Mutational series of a nanobody against a MazF family transcriptional regulator

The target is a MazF family transcriptional regulator from Bacillota.

Target sequence: MTGYKQGEVLLANVFASGLGEMKKRPVVVVGNEMVVDIDVLIAPVTSSGARTSFDVEIQHWEAAGLAKPSVARTSKLHAIPLNSIIRSLGQLHDSDLRAVLAKCKELF

Starting nanobody, numbered sequentially rather than by an antibody scheme: QVQLQESGGGLVQPGGSLRLSCAASGFSFSLFLLYWVRQAPEKGLEWVSTIDLGGSKIYYKDSVKGRFTVSRDNAKNTLYLQMNSLKPEDAAQYYCAAVYLIGNTPTTYRGQGTQVTVSS

Predicted complex (target, then binder):
Amino acid sequence: MTGYKQGEVLLANVFASGLGEMKKRPVVVVGNEMVVDIDVLIAPVTSSGARTSFDVEIQHWEAAGLAKPSVARTSKLHAIPLNSIIRSLGQLHDSDLRAVLAKCKELF
Amino acid sequence: QVQLQESGGGLVQPGGSLRLSCAASGFSFSLFLLYWVRQAPEKGLEWVSTIDLGGSKIYYKDSVKGRFTVSRDNAKNTLYLQMNSLKPEDAAQYYCAAVYLIGNTPTTYRGQGTQVTVSS
């Protein structure tokens, strides 16, 4: 009963590196959980461009509710608390979701 | 039943070192993606490090690179975080977590945490 589905793009408060402050950042939901959970499994989204082979360029970023060309950093896959979620921004296009999930699978 | 239990936290002076352990039981440990997150008082969860199933893919948050080393011992079902050159900003409750991914159905587990305090 999380209310968030796999591929949903959310705005969330996440802890920013180097400053010790929470920042509002987009994240993509990666977890497809059948059990009620107080956390949601996400990959962070950034407009800073791809930096590793585990960054996935979001091709349909505008339709997903993102303001700029963006990447999902699948190497930073982790769970965040539900209470850190501010609002939904949209949903990844199916092709982008498949690319994100394929890259997440490579971590295993 | 899957269980994760962190240990090794404590009080350390700036520049000091701690080694955190995360003992796992109730599952086939070698099948899990493992990560560390931390939470300081009145702050959100912060991702620290990820290590893959075999330990060949390791990632760190930028501010801990060169100071923290994550490792896993699949024979002992234990995840480790070696923390050197500790700074006051590293003080937090540290949690280990595991993701089990079969097909497209991930299941996440998180421990209760261990407190790291860095006194100045």
């Amino acid at each position: 009963m999380t209310g968030y589905k796999q591929g949903e793009v959310l705005l969330a408060n996440v802890f920013a590196s180097g400053l010790g402050e929470m920042k509002k950042r987009p994240v993509v939901v990666v977890g497809n959980e059948m059990v009620v959970d107080i956390d949601v499994l996400i990959a962070p989204v950034t407009s800073s461009g791809a930096r590793t082979s585990f960054d996935v360029e979001i091709q349909h970023w505008e339709a997903a509710g993102l303001a700029k060309p963006s990447v999902a950093r699948t190497s930073k896959l982790h769970a965040i608390p539900l209470n850190s979620i501010i609002r939904s921004l949209g949903q990844l296009h199916d092709s982008d979701l498949r690319a994100v999930l394929a890259k997440c699978k490579e971590l295993f | 039943q899957v269980q994760l239990q962190e240990s090794g936290g404590g009080l350390v002076q700036p520049g000091g070192s701690l080694r955190l352990s995360c003992a796992a039981s109730g599952f086939s440990f070698s099948l899990f993606l493992l990560y560390w997150v931390r939470q300081a008082p009145e702050k959100g969860l912060e991702w620290v490090s990820t290590i893959d199933l075999g330990g060949s893919k390791i990632y760190y948050k930028d501010s801990v690179k060169g100071r923290f080393t994550v490792s896993r011992d699949n024979a002992k079902n234990t995840l480790y975080l070696q923390m050197n050159s500790l700074k006051p900003e590293d003080a937090a409750q540290y949690y280990c977590a595991a993701v089990y991914l079969i097909g497209n159905t991930p299941t996440t587990y998180r421990g209760q945490g261990t407190q790291v305090t860095v006194s100045s």

All structures and outcomes described here are computational predictions, and binding has not been measured.

Round 1 combines Thr105Ser and Thr108Arg in the binder's CDR3. Predicted affinity for this pair is severely compromised. In the starting design, Thr105 only grazes target Asn32, while Thr108 rests against target Leu41. The variant cannot be placed reliably, so its contacts are unknown. A long, charged arginine plausibly fits poorly beside a leucine, but the mutations are not tested separately. The starting sequence remains the working design.

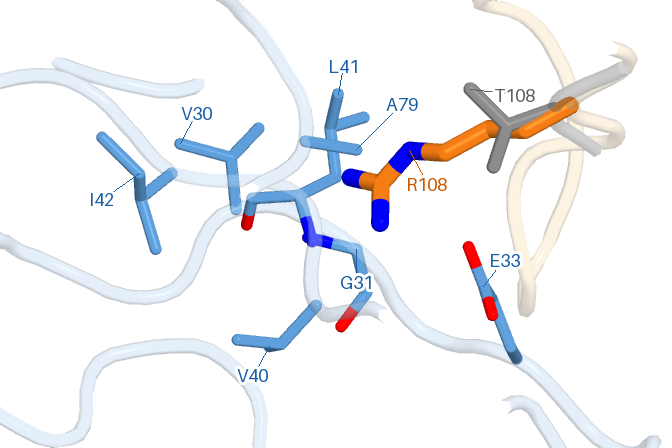
Thr108Arg overlaid on the earlier pose near target Val30, Glu33 and Leu41, with the old side chain in gray, the new one in orange and target residues in blue. The close-ups each come from a single predicted structure, whose polar contacts are dashed; the text counts only contacts that most of the models share.

Round 2 pairs Leu53Lys in CDR2 with Asn104Ser in CDR3. In short, binding is expected to be worse. Leu53 lies against target Phe108, and Asn104 makes marginal contact with target Gln6 and Lys105; no dependable pose emerges once they are replaced. Putting a charge in place of a hydrophobic contact could account for the loss, as could shortening the side chain at 104. Neither mutation is kept.

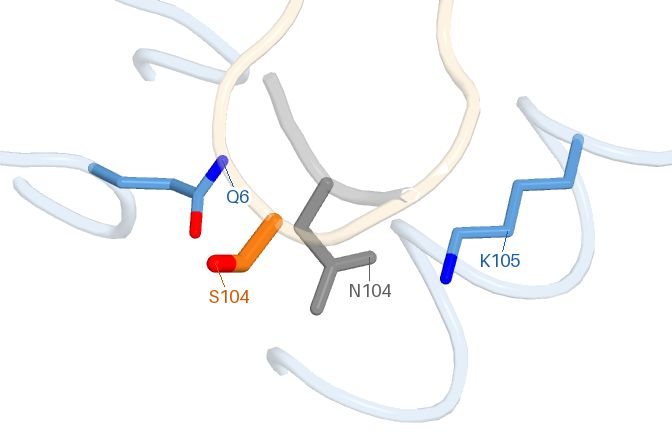
Asn104Ser with target Gln6 and Lys105.

Round 3 compares Leu101Met, in CDR3, with the working design, and its predicted binding is judged better. Leucine and methionine both contact target Lys105 and Phe108, so no new partner explains the gain. The longer, unbranched methionine may adapt more readily to the aromatic ring and the aliphatic stem of the lysine. Met101 enters the working design.

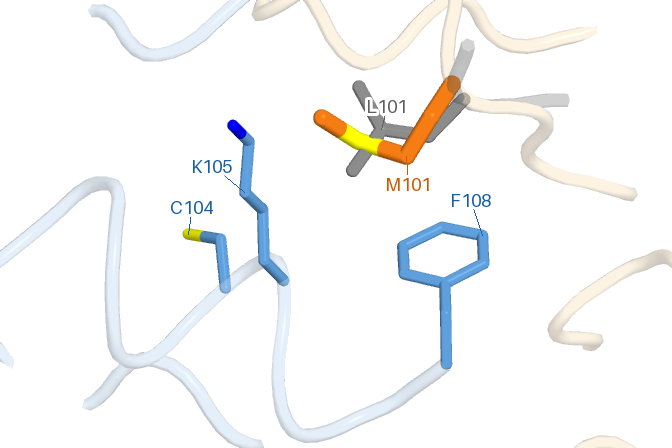
Leu101Met with target Cys104, Lys105 and Phe108.

Round 4 introduces Thr50Asn in CDR2. Modelled affinity for this mutation is greatly reduced. Thr50 forms a hydrogen bond to the backbone of target Ser75, whereas the asparagine variant has no well-defined position on the target. Asparagine can also form hydrogen bonds, but its amide is larger and reaches farther than the threonine hydroxyl, which may not suit a backbone partner with little freedom to move. Thr50 is retained.

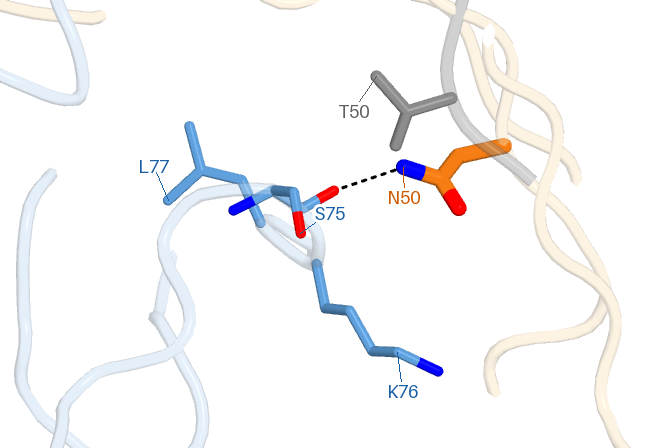
Thr50Asn with target Ser75, Lys76 and Leu77.

Round 5 makes Pro106Phe in CDR3. In brief, the prediction is better binding. Pro106 touches target Val30, Gly31 and Leu41 and shares a main-chain hydrogen bond with Asn32. Phe106 keeps Val30 and Leu41, gives up Gly31 and the hydrogen bond, and extends to target Cys104 and Phe108. Nearby, binder Val99 shifts from target Leu77 toward Leu41, Thr107 leaves target Met34, and Thr108 loses its own main-chain bond to target Asn32. Covering more of this hydrophobic surface with an aromatic ring appears to outweigh those losses. Phe106 is carried forward with Met101.

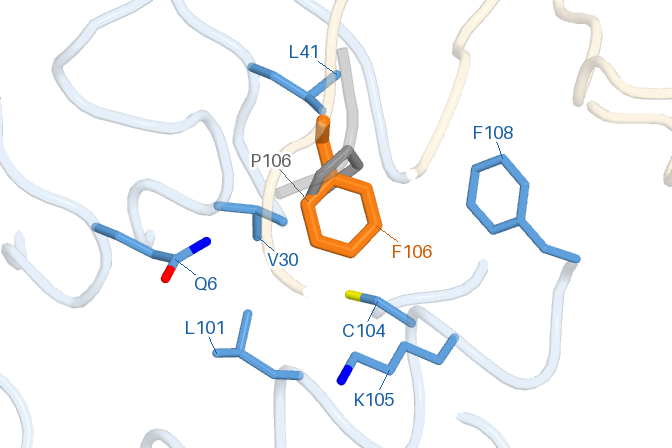
Pro106Phe with target Val30, Leu41, Cys104 and Phe108.

Round 6 sets Val99Tyr, in CDR3, against the working design, and its computed binding is far worse. Val99 contacts target Leu41 and Phe108, both of which also meet binder Phe106. With tyrosine, the model reaches no trustworthy arrangement of the complex. A likely reading is that this space holds a small aliphatic group but has no room for a phenolic ring. Val99 stays.

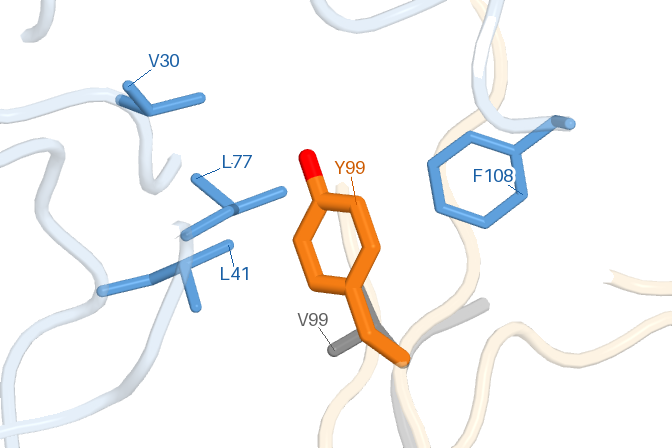
Val99Tyr overlaid on the earlier pose, with target Val30, Leu41, Leu77 and Phe108.

Round 7 combines Met101Leu and Gly103Asp, both in CDR3. Predicted affinity for the pair falls sharply. Met101 lies against target Lys105 and Phe108, and Gly103 just reaches Lys105; the variant's pose is too uncertain to assign contacts. Restoring leucine reverses the favorable change of round 3 and probably explains part of the drop. Aspartate might pair with the lysine in principle, but it also adds bulk and restricts the loop backbone, and its own effect is not isolated. Both mutations are discarded.

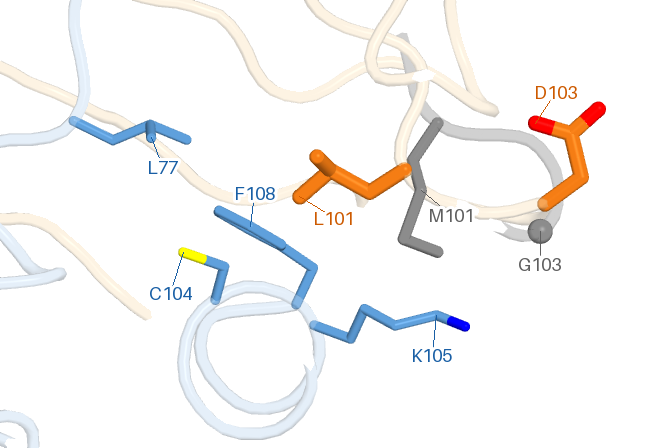
Met101Leu and Gly103Asp with target Cys104, Lys105 and Phe108.

Round 8 tests Leu53Tyr in CDR2. Put briefly, much worse binding is expected. Tyrosine preserves the leucine's contact with target Phe108, and binder Met101 and Phe106 pick up target Cys104 and Gly31, respectively. However, the hydrogen bond from binder Thr50 to the backbone of target Ser75 disappears. The larger ring may displace CDR2 enough to break that bond, at a cost the added contacts do not repay. The working design is unchanged.

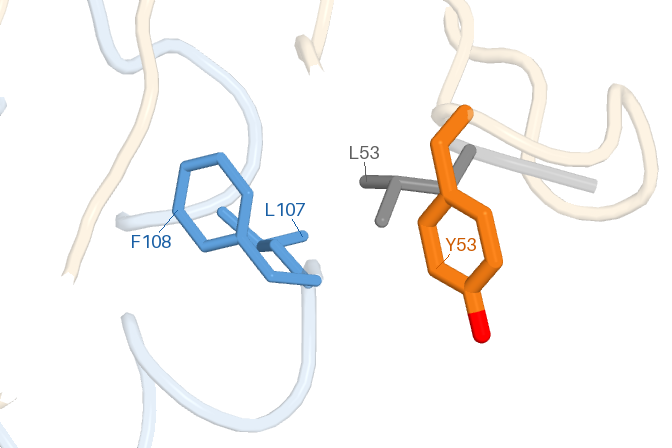
Leu53Tyr with target Leu107 and Phe108.

Round 9 evaluates Leu53Trp against the working design, and its modelled binding is judged worse. Unlike leucine, tryptophan holds no consistent contact with Phe108 or any other target residue. Binder Lys57 gains a hydrogen bond to the backbone of target Glu106, but Thr50 again loses its bond to target Ser75. Both aromatic replacements thus seem to disturb how CDR2 sits, although the contacts do not explain why tryptophan costs less than tyrosine. Leu53 is retained.

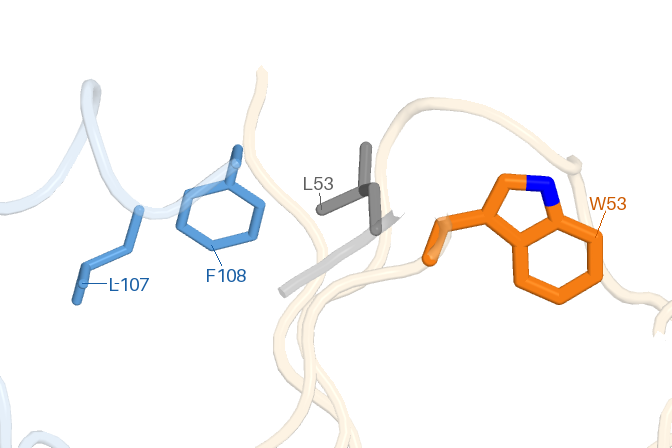
Leu53Trp with target Leu107 and Phe108.

Round 10 introduces Tyr35Trp in CDR1. Computed affinity for this variant is strongly compromised. Tyr35 rests on target His78 and forms a hydrogen bond to the backbone of Ala79. Trp35 touches target Leu41, His78 and Ala79 but lacks that bond. Binder Met101 and Phe106 gain contacts, while framework Val37 and Leu45 part from target His78 and Pro81, and Thr50 no longer bonds to target Ser75. The indole may wedge this side of the interface apart as well as removing a polar anchor. Tyr35 stays.

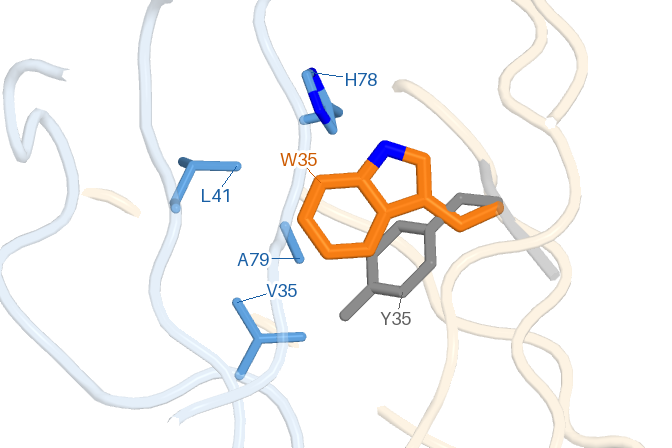
Tyr35Trp with the earlier binder overlaid on the new pose, showing target Val35, Leu41, His78 and Ala79.

Round 11 makes Leu33Ala in CDR1. In short, the prediction is essentially no change in binding. Leu33 contacts target Leu107 and Phe108, whereas alanine reaches only Phe108. Around it, binder Asp52 meets target Leu107, Val99 moves from target Leu41 to Leu77, and Met101 reaches target Leu101. Binder Asn104 loses a hydrogen bond to target Lys105, and Phe106 leaves target Phe108. These gains and losses may roughly cancel. The mutation is not adopted.

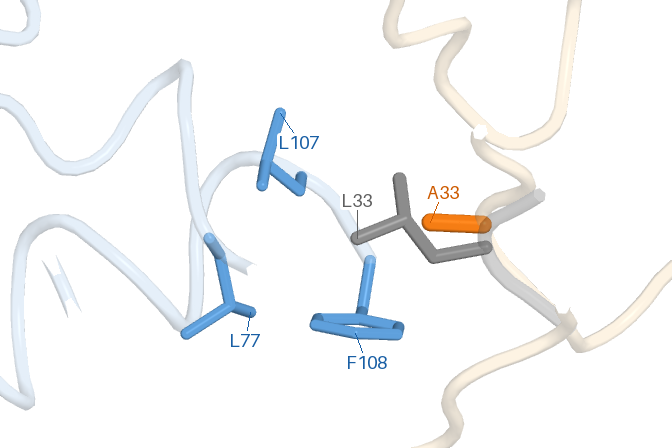
Leu33Ala with target Leu77, Leu107 and Phe108.

Round 12 compares Tyr35His with the working design, and its predicted binding is judged far worse. Histidine keeps the contact with target His78 but not the hydrogen bond to the Ala79 backbone. Binder Phe106 also trades target Phe108 for Gly31, and Met101 gains target Cys104. Since a smaller ring and a larger one both lose the same bond and both fare badly, the reach of the tyrosine hydroxyl is probably what matters here. Tyr35 is again retained.

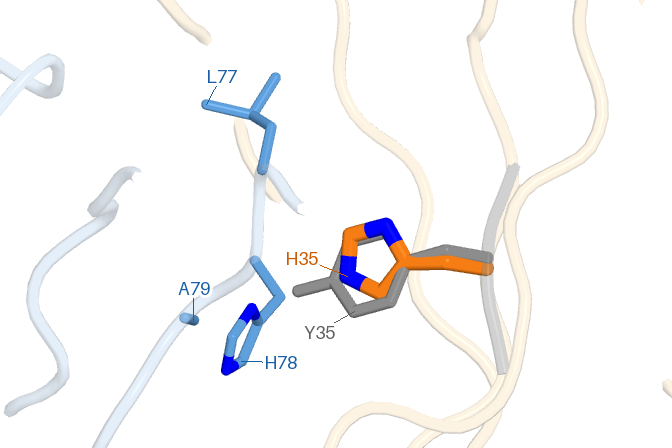
Tyr35His with target Leu77, His78 and Ala79.

Round 13 combines Leu33Ile in CDR1 with Asp52Ser in CDR2. Predicted affinity for this pair is improved. Direct partners stay the same: Ile33 contacts target Leu107 and Phe108, and Ser52, like the aspartate, only brushes Leu107. Elsewhere, binder Lys57 gains target Leu107, and Met101 gains target Leu101 and Cys104. Binder Tyr59 and Val99 leave target Phe54 and Phe108, respectively, and Asn104 loses its hydrogen bond to target Lys105. Different branching at 33 or removal of a charge beside a hydrophobic residue may let the loops settle more favorably, but neither mutation can be credited alone. Both join the working design.

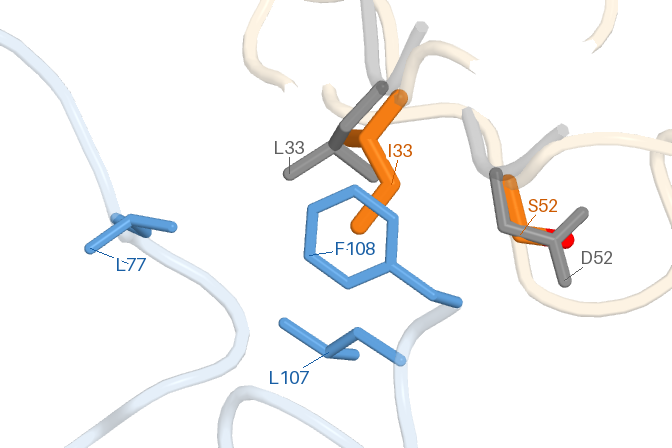
Leu33Ile and Asp52Ser with target Leu77, Leu107 and Phe108.

Round 14 tests Gly54Lys in CDR2. In brief, binding is expected to stay about the same. Neither residue makes a lasting contact with the target, so the lysine presumably points into solvent. Binder Thr105 loses a hydrogen bond to target Asn32 without evident cost. The working design keeps Gly54.

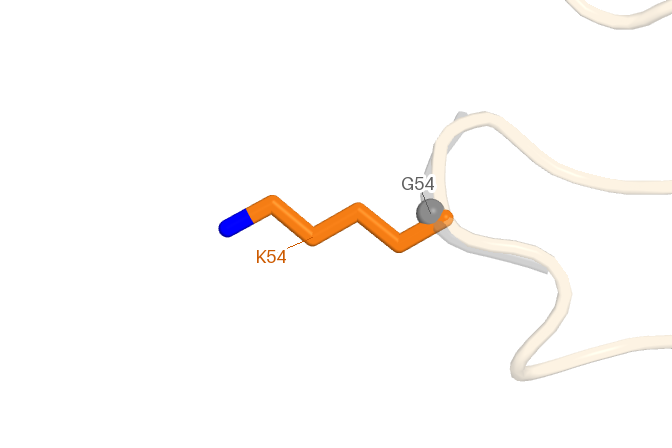
Gly54Lys, with no target residue near enough to be drawn.

Round 15 sets Tyr100Arg, in CDR3, against the working design, and its modelled binding is judged roughly equivalent. Tyrosine and arginine each make only glancing contact with target Phe108, and the neighboring binder Val99 gains target Leu77. Tolerance of such different chemistry suggests that this side chain contributes little to the interface. Tyr100 is kept.

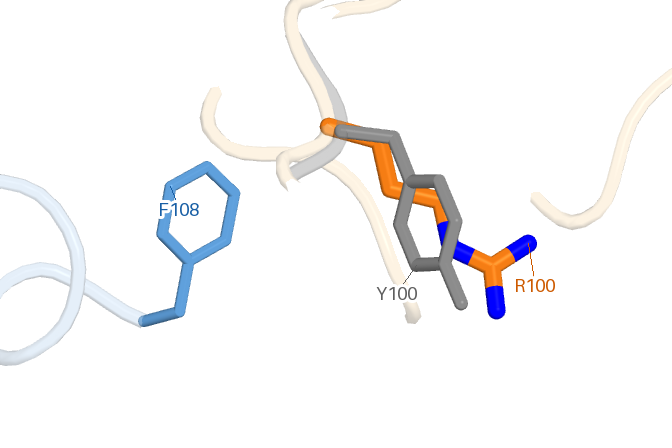
Tyr100Arg with target Phe108.

Round 16 introduces Phe106Ser in CDR3. Computed affinity for this mutation is heavily compromised. In the working design, Phe106 lies among target Val30, Leu41, Leu101 and Cys104. Serine replaces these contacts with a hydrogen bond to the backbone of target Asn32. Binder Met101 also loses target Leu101 and Lys105, and Thr105 its bond to Asn32, while Lys57 gains a bond to the backbone of target Glu106. As in round 5, hydrophobic coverage at this position appears to be worth more than a hydrogen bond. Phe106 is retained.

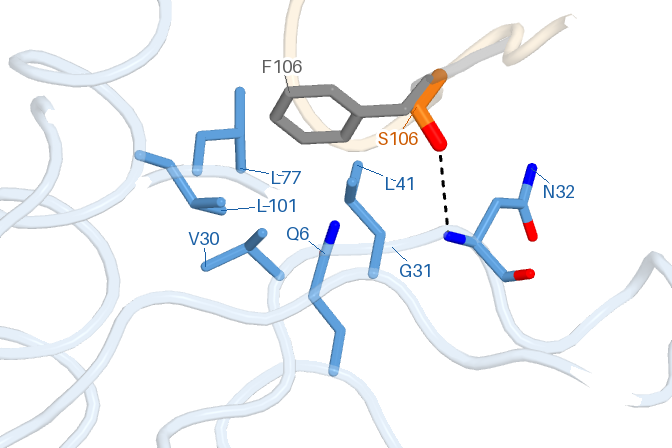
Phe106Ser with target Val30, Asn32, Leu41 and Leu101.

The best design of the series is that of round 13, which carries Leu33Ile, Asp52Ser, Leu101Met and Pro106Phe. It is predicted to bind far better than the starting nanobody, and its interface is modelled with confidence.

Final sequence: QVQLQESGGGLVQPGGSLRLSCAASGFSFSLFILYWVRQAPEKGLEWVSTISLGGSKIYYKDSVKGRFTVSRDNAKNTLYLQMNSLKPEDAAQYYCAAVYMIGNTFTTYRGQGTQVTVSS

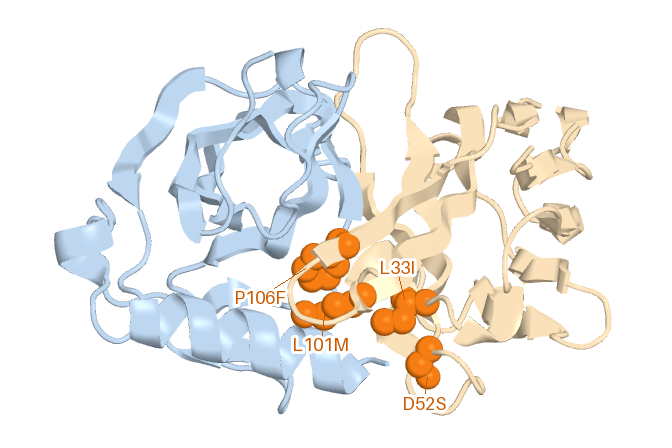
The whole final complex, with the target in pale blue, the binder in pale orange and side chains that differ from the start as orange spheres.

The predictions favor a binder that covers the hydrophobic surface formed by target Val30, Leu41, Leu101, Cys104, Leu107 and Phe108 with nonpolar side chains of suitable size. In the binder, this means phenylalanine over proline or serine at 106, methionine over leucine at 101, a compact valine at 99 and leucine at 53. Isoleucine at 33 and serine at 52 are favored as a pair, although alanine is tolerated at 33. Positions 54 and 100 accept the basic residues tried, with no predicted benefit.

Along the target segment from Ser75 to Ala79, the predictions favor precisely placed hydroxyl groups, with binder Thr50 and Tyr35 bonding to the backbone. Framework Val37, Leu45 and Trp47 also contact this region, and binder Asp62 forms a salt bridge with target Arg51, but these positions are not varied. The changes to avoid, according to the model, are aromatic bulk at 53 or 99, a small polar residue at 106, and replacements at 35 or 50 that put the backbone hydrogen bonds at risk. New charges at 53, 103 and 108 also warrant caution, though each is tested only alongside another mutation.